Biochemist: The target is a DUF4440 domain-containing protein from Morganellaceae: MNNQKELIAHQSIMELHQWIEDVFTNDQQKGAVSLEKLLSCFSPEFSMITTRGHIAFFVQVSELFHQNIGYKPSLKIEIDSIKTLVNTGDTVVCQYRETHCMNGINQSRWSVVIIEFKEGNALWRYLHETSIVV

The starting binder is an antibody Fv: VH: QVQLVQSGAEVKKPGASVKVSCKASGYTFAGYYINWMRQAPGQGLEWMGWINYDDGGTTYADKFQGRVTFTLDTSISTAYMELSRLRSDDTAVYYCARADSRDIEEKDALDIWGQGTLVTVSS VL: DVVMTQSPLSLPVTLGQPASISCRSSQSFGSLSLFTYLHWYLQKPGQSPQLLIYLVSNRFSGVPDRFSGSGSGTDFTLKISRVEAEDVGVYYCMQRHKKLRTFGQGTKLEIK

This is the structural model for those sequences.
């Protein structure tokens, strides 16, 4: 089992969500630079199921982030409970919990991500999100 | 229940200023943008701008830049809109409304509106 | 600057008949409706505006299923399958692009 691919996948989960936070907050005007890093993490074949059950592709995800640079300056994104479900070949599948915090109001989801490695790079191939209903 | 309650009608002379309040009841402004709109008699809605509850950041529509100021008093869950150098064509009903921004996948729409504040500017 | 153009501006409708309101943006803001920040509001006589449809096609809580929204790119439509007396008022589309919001001119729906 390749422990390095698992560590890189876990790091990608943490870094991607830091870059999402940077885009929405635009703290120290980091939004545009972090957006470039954020978008580079996705496979051109990326797709996801949103918490509302909609299918989104890379182009929609890119449009979302471009439209929201600096729009949510108090957003904090917390990632916890990262668990590797599959680690074989060039594919790592992880489950994690993602919490969006704004002024003490939390909204959480469970996420499953498929990360494919190409030439040592972790590329997000698929994401499935399920709302945690309270 | 969530409400936005605005201050009462105002009558002003040209050249004066007006300050309209918008108070949240039932919840705070946390995680919301307070937007301001106006509607001249017999006319459509016109967006004036918004204020972000968290850092007090503002965006003003170009037409109002330099004449309008949005502020917050978070201790009483109240937003304010002040319009200066009033003219007769500033006579309108002024509305506040919140935009739901608590999550990147939220509605983005103006889901709760204040009742409106009539401002009359006459000589 | 984004301009939102509604058509028609006046819409007399017979009770029980369908109605359709068009909204056109001067700029395209997305390829699919999922993240297109276009919303529809109704202002009934003497009232504040109220949200009907958000993100192109999603009915707000409590809005009857006779209301539907559709569209993409620059062209958006609000439909009412069977007009009722309570539907009288002025309908506005509104779009957000980045930090700015722009209303259409409004469509006055009335019963003839």
């Amino acid at each position: 089992m390749n422990n390095q691919k698992e560590l890189i996948a876990h790091q990608s989960i943490m870094e991607l969500h830091q870059w999402i936070e940077d885009v929405f907050t635009n703290d120290q005007q980091k939004g545009a630079v972090s957006l470039e890093k954020l978008l580079s993490c996705f496979s051109p074949e990326f797709s996801m199921i949103t918490t509302r059950g909609h299918i989104a592709f890379f182009v929609q995800v890119s449009e979302l982030f471009h439209q929201n640079i600096g729009y949510k300056p108090s957003l904090k994104i917390e990632i916890d409970s990262i668990k590797t479900l599959v680690n074989t070949g060039d594919t790592v599948v992880c489950q994690y919990r993602e919490t969006h915090c704004m002024n003490g109001i939390n909204q959480s989801r469970w996420s499953v991500v498929i990360i494919e490695f190409k030439e040592g790079n972790a590329l997000w191939r698929y994401l499935h999100e399920t709302s945690i209903v309270v | 229940q969530v409400q936005l309650v605005q201050s009462g009608a105002e009558v002003k002379k040209p050249g004066a200023s007006v300050k309209v309040s918008c108070k949240a009841s039932g919840y705070t402004f946390a995680g919301y943008y307070i937007n301001w709109m106006r509607q001249a008699p017999g006319q459509g809605l016109e967006w004036m701008g918004w204020i972000n509850y968290d850092d007090g950041g503002t965006t003003y529509a170009d037409k109002f830049q330099g004449r309008v100021t949005f502020t917050l008093d978070t201790s009483i869950s109240t937003a304010y809109m002040e319009l200066s150098r009033l003219r007769s064509d500033d006579t309108a009903v002024y509305y506040c409304a919140r935009a739901d921004s608590r999550d990147i996948e939220e509605k983005d729409a103006l889901d709760i509106w204040g009742q409106g504040t009539l401002v009359t500017v006459s000589s | 600057d984004v301009v939102m153009t509604q058509s028609p501006l006046s819409l007399p409708v017979t009770l029980g008949q369908p109605a359709s309101i068009s909204c056109r943006s001067s700029q395209s803001f997305g390829s699919l409706s999922l993240f297109t920040y276009l919303h529809w509001y109704l202002q009934k006589p003497g009232q504040s505006p109220q949200l009907l449809i958000y993100l192109v096609s999603n009915r707000f809580s409590g809005v009857p299923d006779r209301f539907s929204g559709s569209g993409s790119g620059t062209d958006f439509t609000l439909k009412i399958s069977r007009v009722e007396a309570e539907d009288v008022g002025v309908y506005y589309c509104m779009q957000r692009h980045k930090k700015l919001r722009t209303f259409g001119q409004g469509t006055k729906l009335e019963i003839k």

Where do they meet?

Structural biologist: Heavy-chain loops cover the target's Y71 to S74 loop and reach strand residues H100, Q107 and R109. The light chain lies mainly against helical residues from Q60 to N68. Numbering is sequential along each chain, and I call binder residues heavy or light. All structures and outcomes here are computed, with nothing measured experimentally.

Biochemist: The first round changes heavy D to Y at position 103, heavy I to Y at position 104, and light K to L at position 98. What happens?

Structural biologist: Heavy D103 contacts target H100, Q107 and R109, heavy I104 nestles against F24, K72 and H100, and light K98's backbone hydrogen-bonds to Q67. The variant ranks far below the start, which remains the template, our running best. Its placement is unreliable. The tyrosines may crowd the site, but no mutation can be singled out.

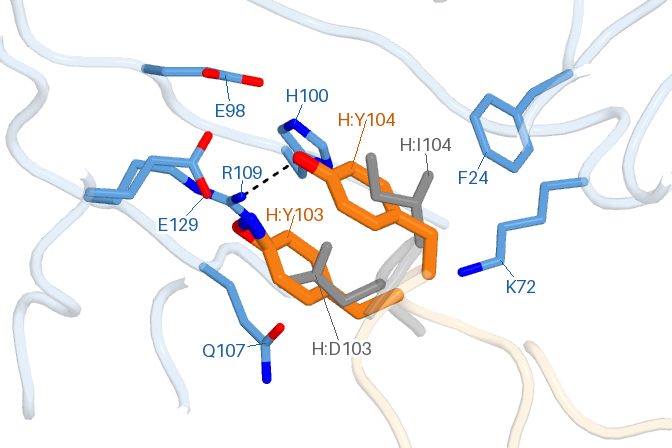
Heavy I to Y at position 104 and D to Y at position 103 near target F24, H100 and R109, with old side chains gray, new ones orange and target residues blue. Here and below, any dashes link polar atoms that lie close in one sampled model; some don't hold up in repeat predictions, and the text doesn't count them.

Biochemist: What about light K to R at position 98?

Structural biologist: The lysine holds target Q67 through its backbone. The ranking hardly moves, so the template stays. Arginine keeps that bond and the positive charge, and its added hydrogen bond to the target's H66 backbone brings no net gain.

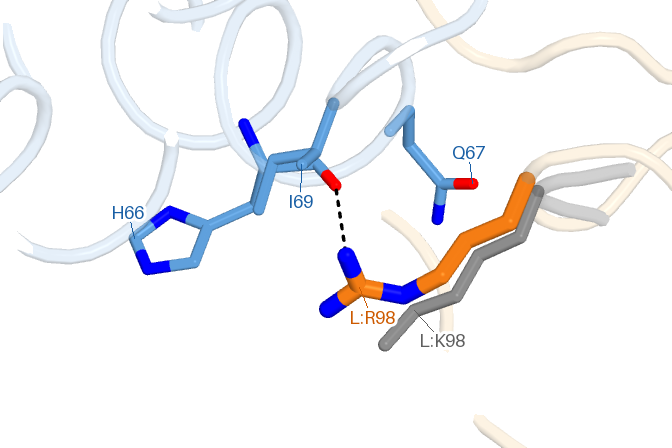
Light K to R at position 98, beside target H66, Q67 and I69.

Biochemist: And heavy E to D at position 105?

Structural biologist: The glutamate hydrogen-bonds to target T51 and, through its backbone, R52. It forms a salt bridge with R109 but sits near the negative E129. Aspartate ranks about the same and is not kept. It loses the bridge while retaining the hydrogen bonds and the like-charge pairing, suggesting the bridge contributes little.

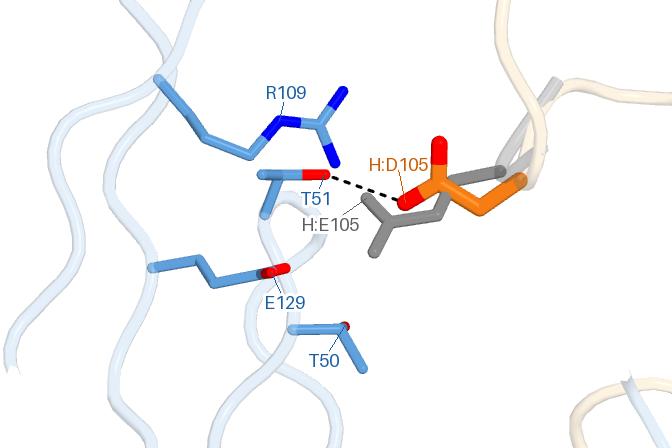
Heavy E to D at position 105, with target T51, R109 and E129.

Biochemist: How about heavy R to S at position 102, heavy K to E at position 107, and light S to I at position 31?

Structural biologist: Heavy R102 rests on target I105, heavy K107 has no stable partner, and light S31's backbone bonds to target E63. This round ranks level with the template, which stays. The new serine hydrogen-bonds to target Q107, the glutamate pairs with R52, and the isoleucine meets V59. Gains and losses may cancel.

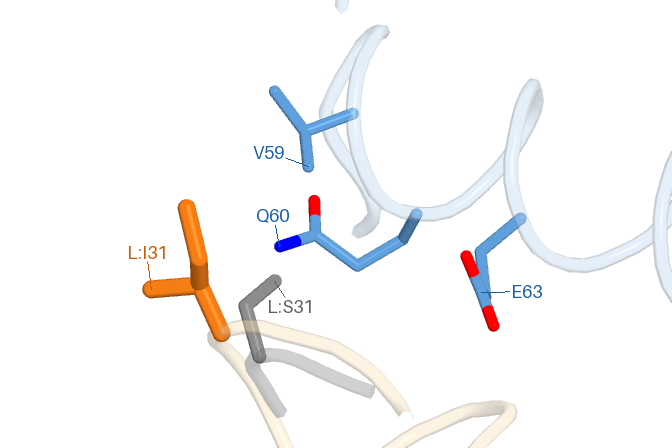
Light S to I at position 31, near target V59, Q60 and E63.

Biochemist: What does heavy A to Y at position 30 do?

Structural biologist: The alanine only grazes target N103 and I105. The calculation has no real preference, so alanine stays. Tyrosine also just brushes them, its ring apparently finding nothing to settle against.

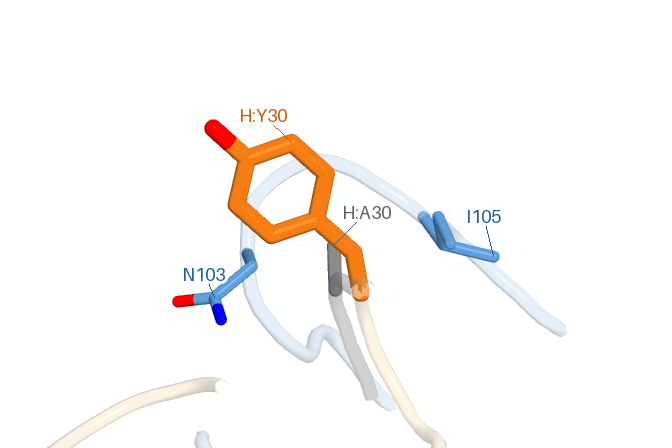
Heavy A to Y at position 30, beside target N103 and I105.

Biochemist: Suppose heavy E to D at position 105 joins light L to H at position 32 and light K to I at position 98?

Structural biologist: Heavy E105 engages target T51, R52 and R109, light L32 leans on Q60, and light K98 bonds to Q67. The combination ranks lower and is dropped, with no dependable structure to inspect. Since the aspartate alone is neutral, the light mutations are the likelier cause.

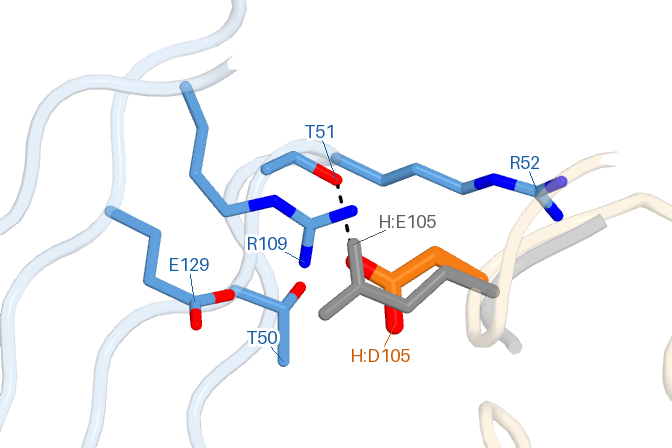
Heavy E to D at position 105, among target T51, R52, R109 and E129.

Biochemist: And heavy E to T at position 106, light R to I at position 96, and light K to T at position 98?

Structural biologist: Heavy E106 skims target R52 and Q107. Light R96 hydrogen-bonds to target N68 and the Q67 backbone and lies against Y71, while light K98 also holds Q67. This set is strongly disfavored and discarded. Its geometry is uncertain, but isoleucine cannot reproduce arginine's side-chain hydrogen bonds, which may contribute.

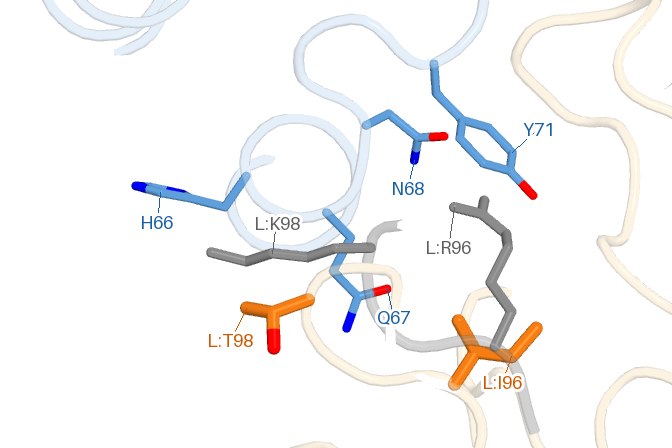
Light R to I at position 96 and K to T at position 98, near target Q67, N68 and Y71.

Biochemist: How does light Y to H at position 37 fare?

Structural biologist: The tyrosine lies against target Q67 and N68 and hydrogen-bonds to N68. Histidine ranks worse, so tyrosine stays. The new contacts are unresolved, though the shorter side chain may fail to reach these amides.

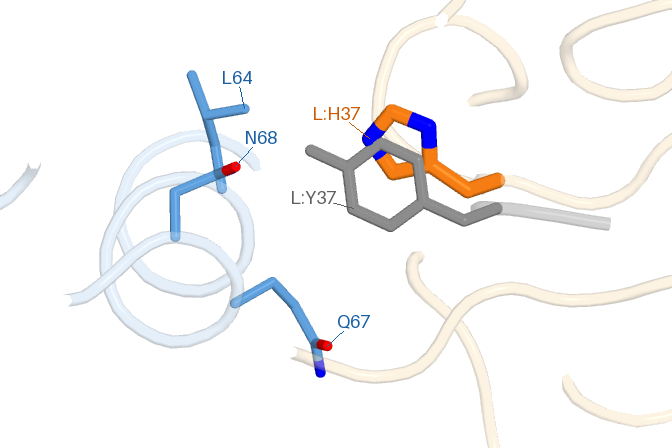
Light Y to H at position 37, with target L64, Q67 and N68.

Biochemist: What about light K to L at position 98 alone?

Structural biologist: Again, the lysine's contact is its backbone bond to target Q67. Leucine ranks lower and is set aside, without a trustworthy pose. That bond doesn't explain the result, since leucine has the same backbone. As arginine is tolerated, a long, positive side chain may matter here.

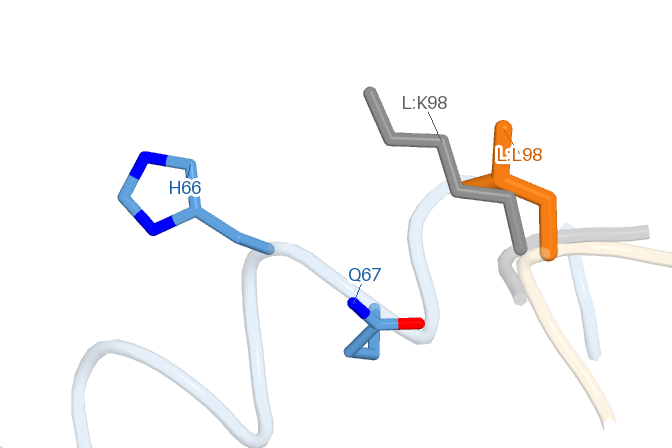
Light K to L at position 98, beside target H66 and Q67.

Biochemist: And heavy E to Y at position 105?

Structural biologist: The glutamate has its polar links to target T51, R52 and R109, with E129 close by. Tyrosine ranks far higher and enters the template. It packs against target T50, R52, L64 and E129 and hydrogen-bonds to E129. Nearby, heavy D103 leaves target H100, Q107 and R109 for a salt bridge with R52. Both acids at heavy 105 face a like charge, so tyrosine probably helps by removing repulsion while filling space and offering E129 a hydroxyl.

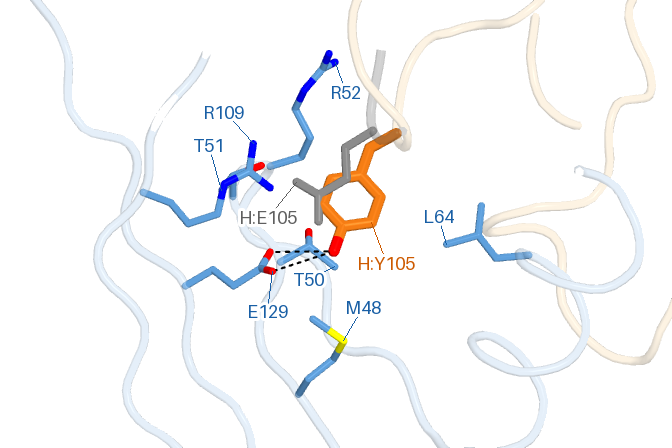
Heavy E to Y at position 105, among target T50, R52, L64 and E129.

Biochemist: On that template, what does light L to S at position 32 do?

Structural biologist: The leucine rests on target Q60. Serine is favored by the calculation and carried forward. It still touches Q60 and adds a hydrogen bond to E63, while heavy R102 gains a backbone bond to target Q107. A small hydroxyl side chain plausibly suits this polar helix surface better than a hydrocarbon.

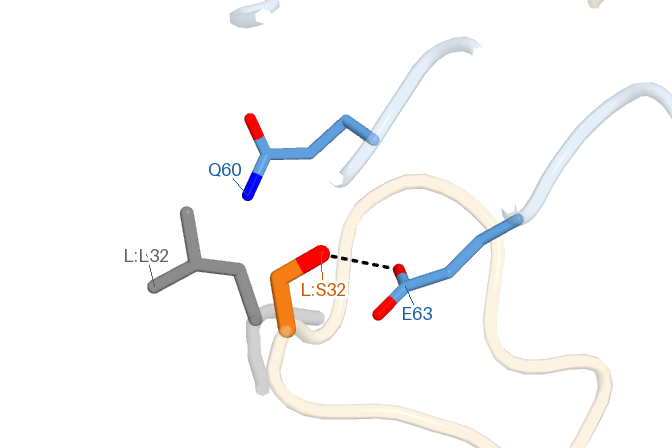
Light L to S at position 32, beside target Q60 and E63.

Biochemist: How about heavy R to H at position 102, heavy D to G at position 108, and light F to W at position 29?

Structural biologist: Heavy R102 has that bond to Q107, heavy D108 now touches and hydrogen-bonds to target Y71, and light F29 grazes Q67. The round ranks worse, leaving the template unchanged. Tryptophan packs against Q67, but histidine only brushes target M102 and Q107, and glycine loses Y71. Glycine might also loosen the loop, though these effects cannot be separated.

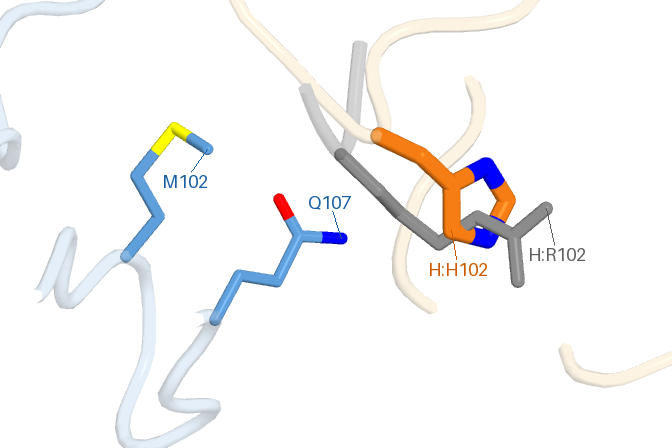
Heavy R to H at position 102, near target M102 and Q107.

Biochemist: What of heavy A to K at position 30, heavy I to T at position 104, and light R to N at position 96?

Structural biologist: Heavy A30 now sits against target I105, heavy I104 against F24, K72 and H100, and light R96 engages Q67, N68 and Y71. The variant ranks far lower and is dropped. It cannot be placed with confidence, but shortening both well-connected side chains, heavy I104 and light R96, is a plausible cause.

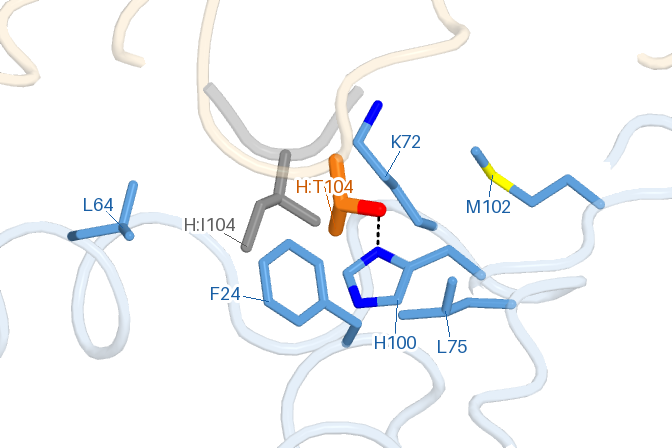
Heavy I to T at position 104, among target F24, K72 and H100.

Biochemist: And light Y to F at position 37?

Structural biologist: The tyrosine contacts target Q67 and hydrogen-bonds to N68. The calculation disfavors phenylalanine, so the template stands. The ring still meets Q67, but the N68 bond disappears. Together with the histidine result, this suggests the site needs a hydrogen-bonding group at tyrosine's reach.

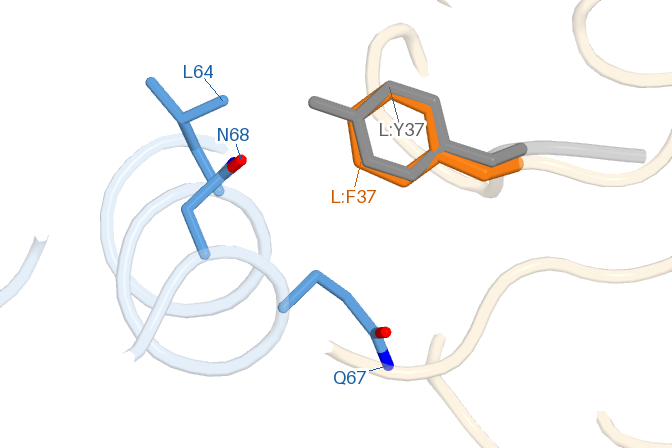
Light Y to F at position 37, with target L64, Q67 and N68.

Biochemist: What about heavy D to Q at position 54, heavy D to N at position 55, and heavy E to Q at position 106?

Structural biologist: Heavy D54 contacts target N103, heavy D55 touches S74, and heavy E106 forms a salt bridge with R52. Together the mutations rank better, and all join the template. Heavy Q54 keeps N103 and adds packing and a hydrogen bond with S74. Heavy N55 has no lasting contact, heavy Q106 only skims the target, and heavy D108 lets go of Y71. Longer reach at heavy 54 or reduced negative charge may help, but neither is tested alone.

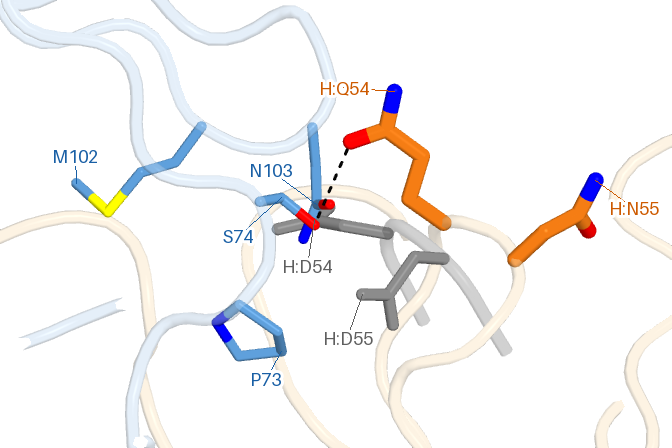
Heavy D to Q at position 54 and D to N at position 55, near target P73, S74 and N103.

Biochemist: Which design ranks highest overall?

Structural biologist: The one carrying heavy Q54, N55, Y105 and Q106 with light S32: VH: QVQLVQSGAEVKKPGASVKVSCKASGYTFAGYYINWMRQAPGQGLEWMGWINYQNGGTTYADKFQGRVTFTLDTSISTAYMELSRLRSDDTAVYYCARADSRDIYQKDALDIWGQGTLVTVSS VL: DVVMTQSPLSLPVTLGQPASISCRSSQSFGSSSLFTYLHWYLQKPGQSPQLLIYLVSNRFSGVPDRFSGSGSGTDFTLKISRVEAEDVGVYYCMQRHKKLRTFGQGTKLEIK

It ranks far above the start, and its predicted interface is confident. In this model, the hydrogen bonding to target E63 comes from light S31 rather than light S32.

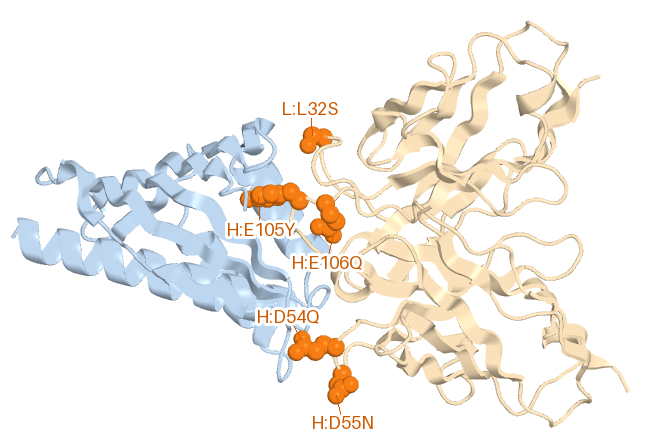
The final complex, with the target pale blue, the binder pale orange and side chains that differ from the start as orange spheres.

Biochemist: So what does this target want from a binder?

Structural biologist: The predictions most clearly favor tyrosine at heavy 105, a neutral ring that packs by target T50, R52 and L64 and bonds to E129. They favor a tyrosine at light 37 for N68, a small polar residue at light 32, and lysine or arginine at light 98. Amides at heavy 54, 55 and 106 are favored as a group. Hydrophobic heavy I104 against F24 and hydrogen-bonding light R96 at Q67 and N68 look like anchors, although they change only alongside other mutations.

The predictions argue against placing an acid beside target E129, removing the light 37 hydroxyl, or putting an aliphatic side chain at light 98.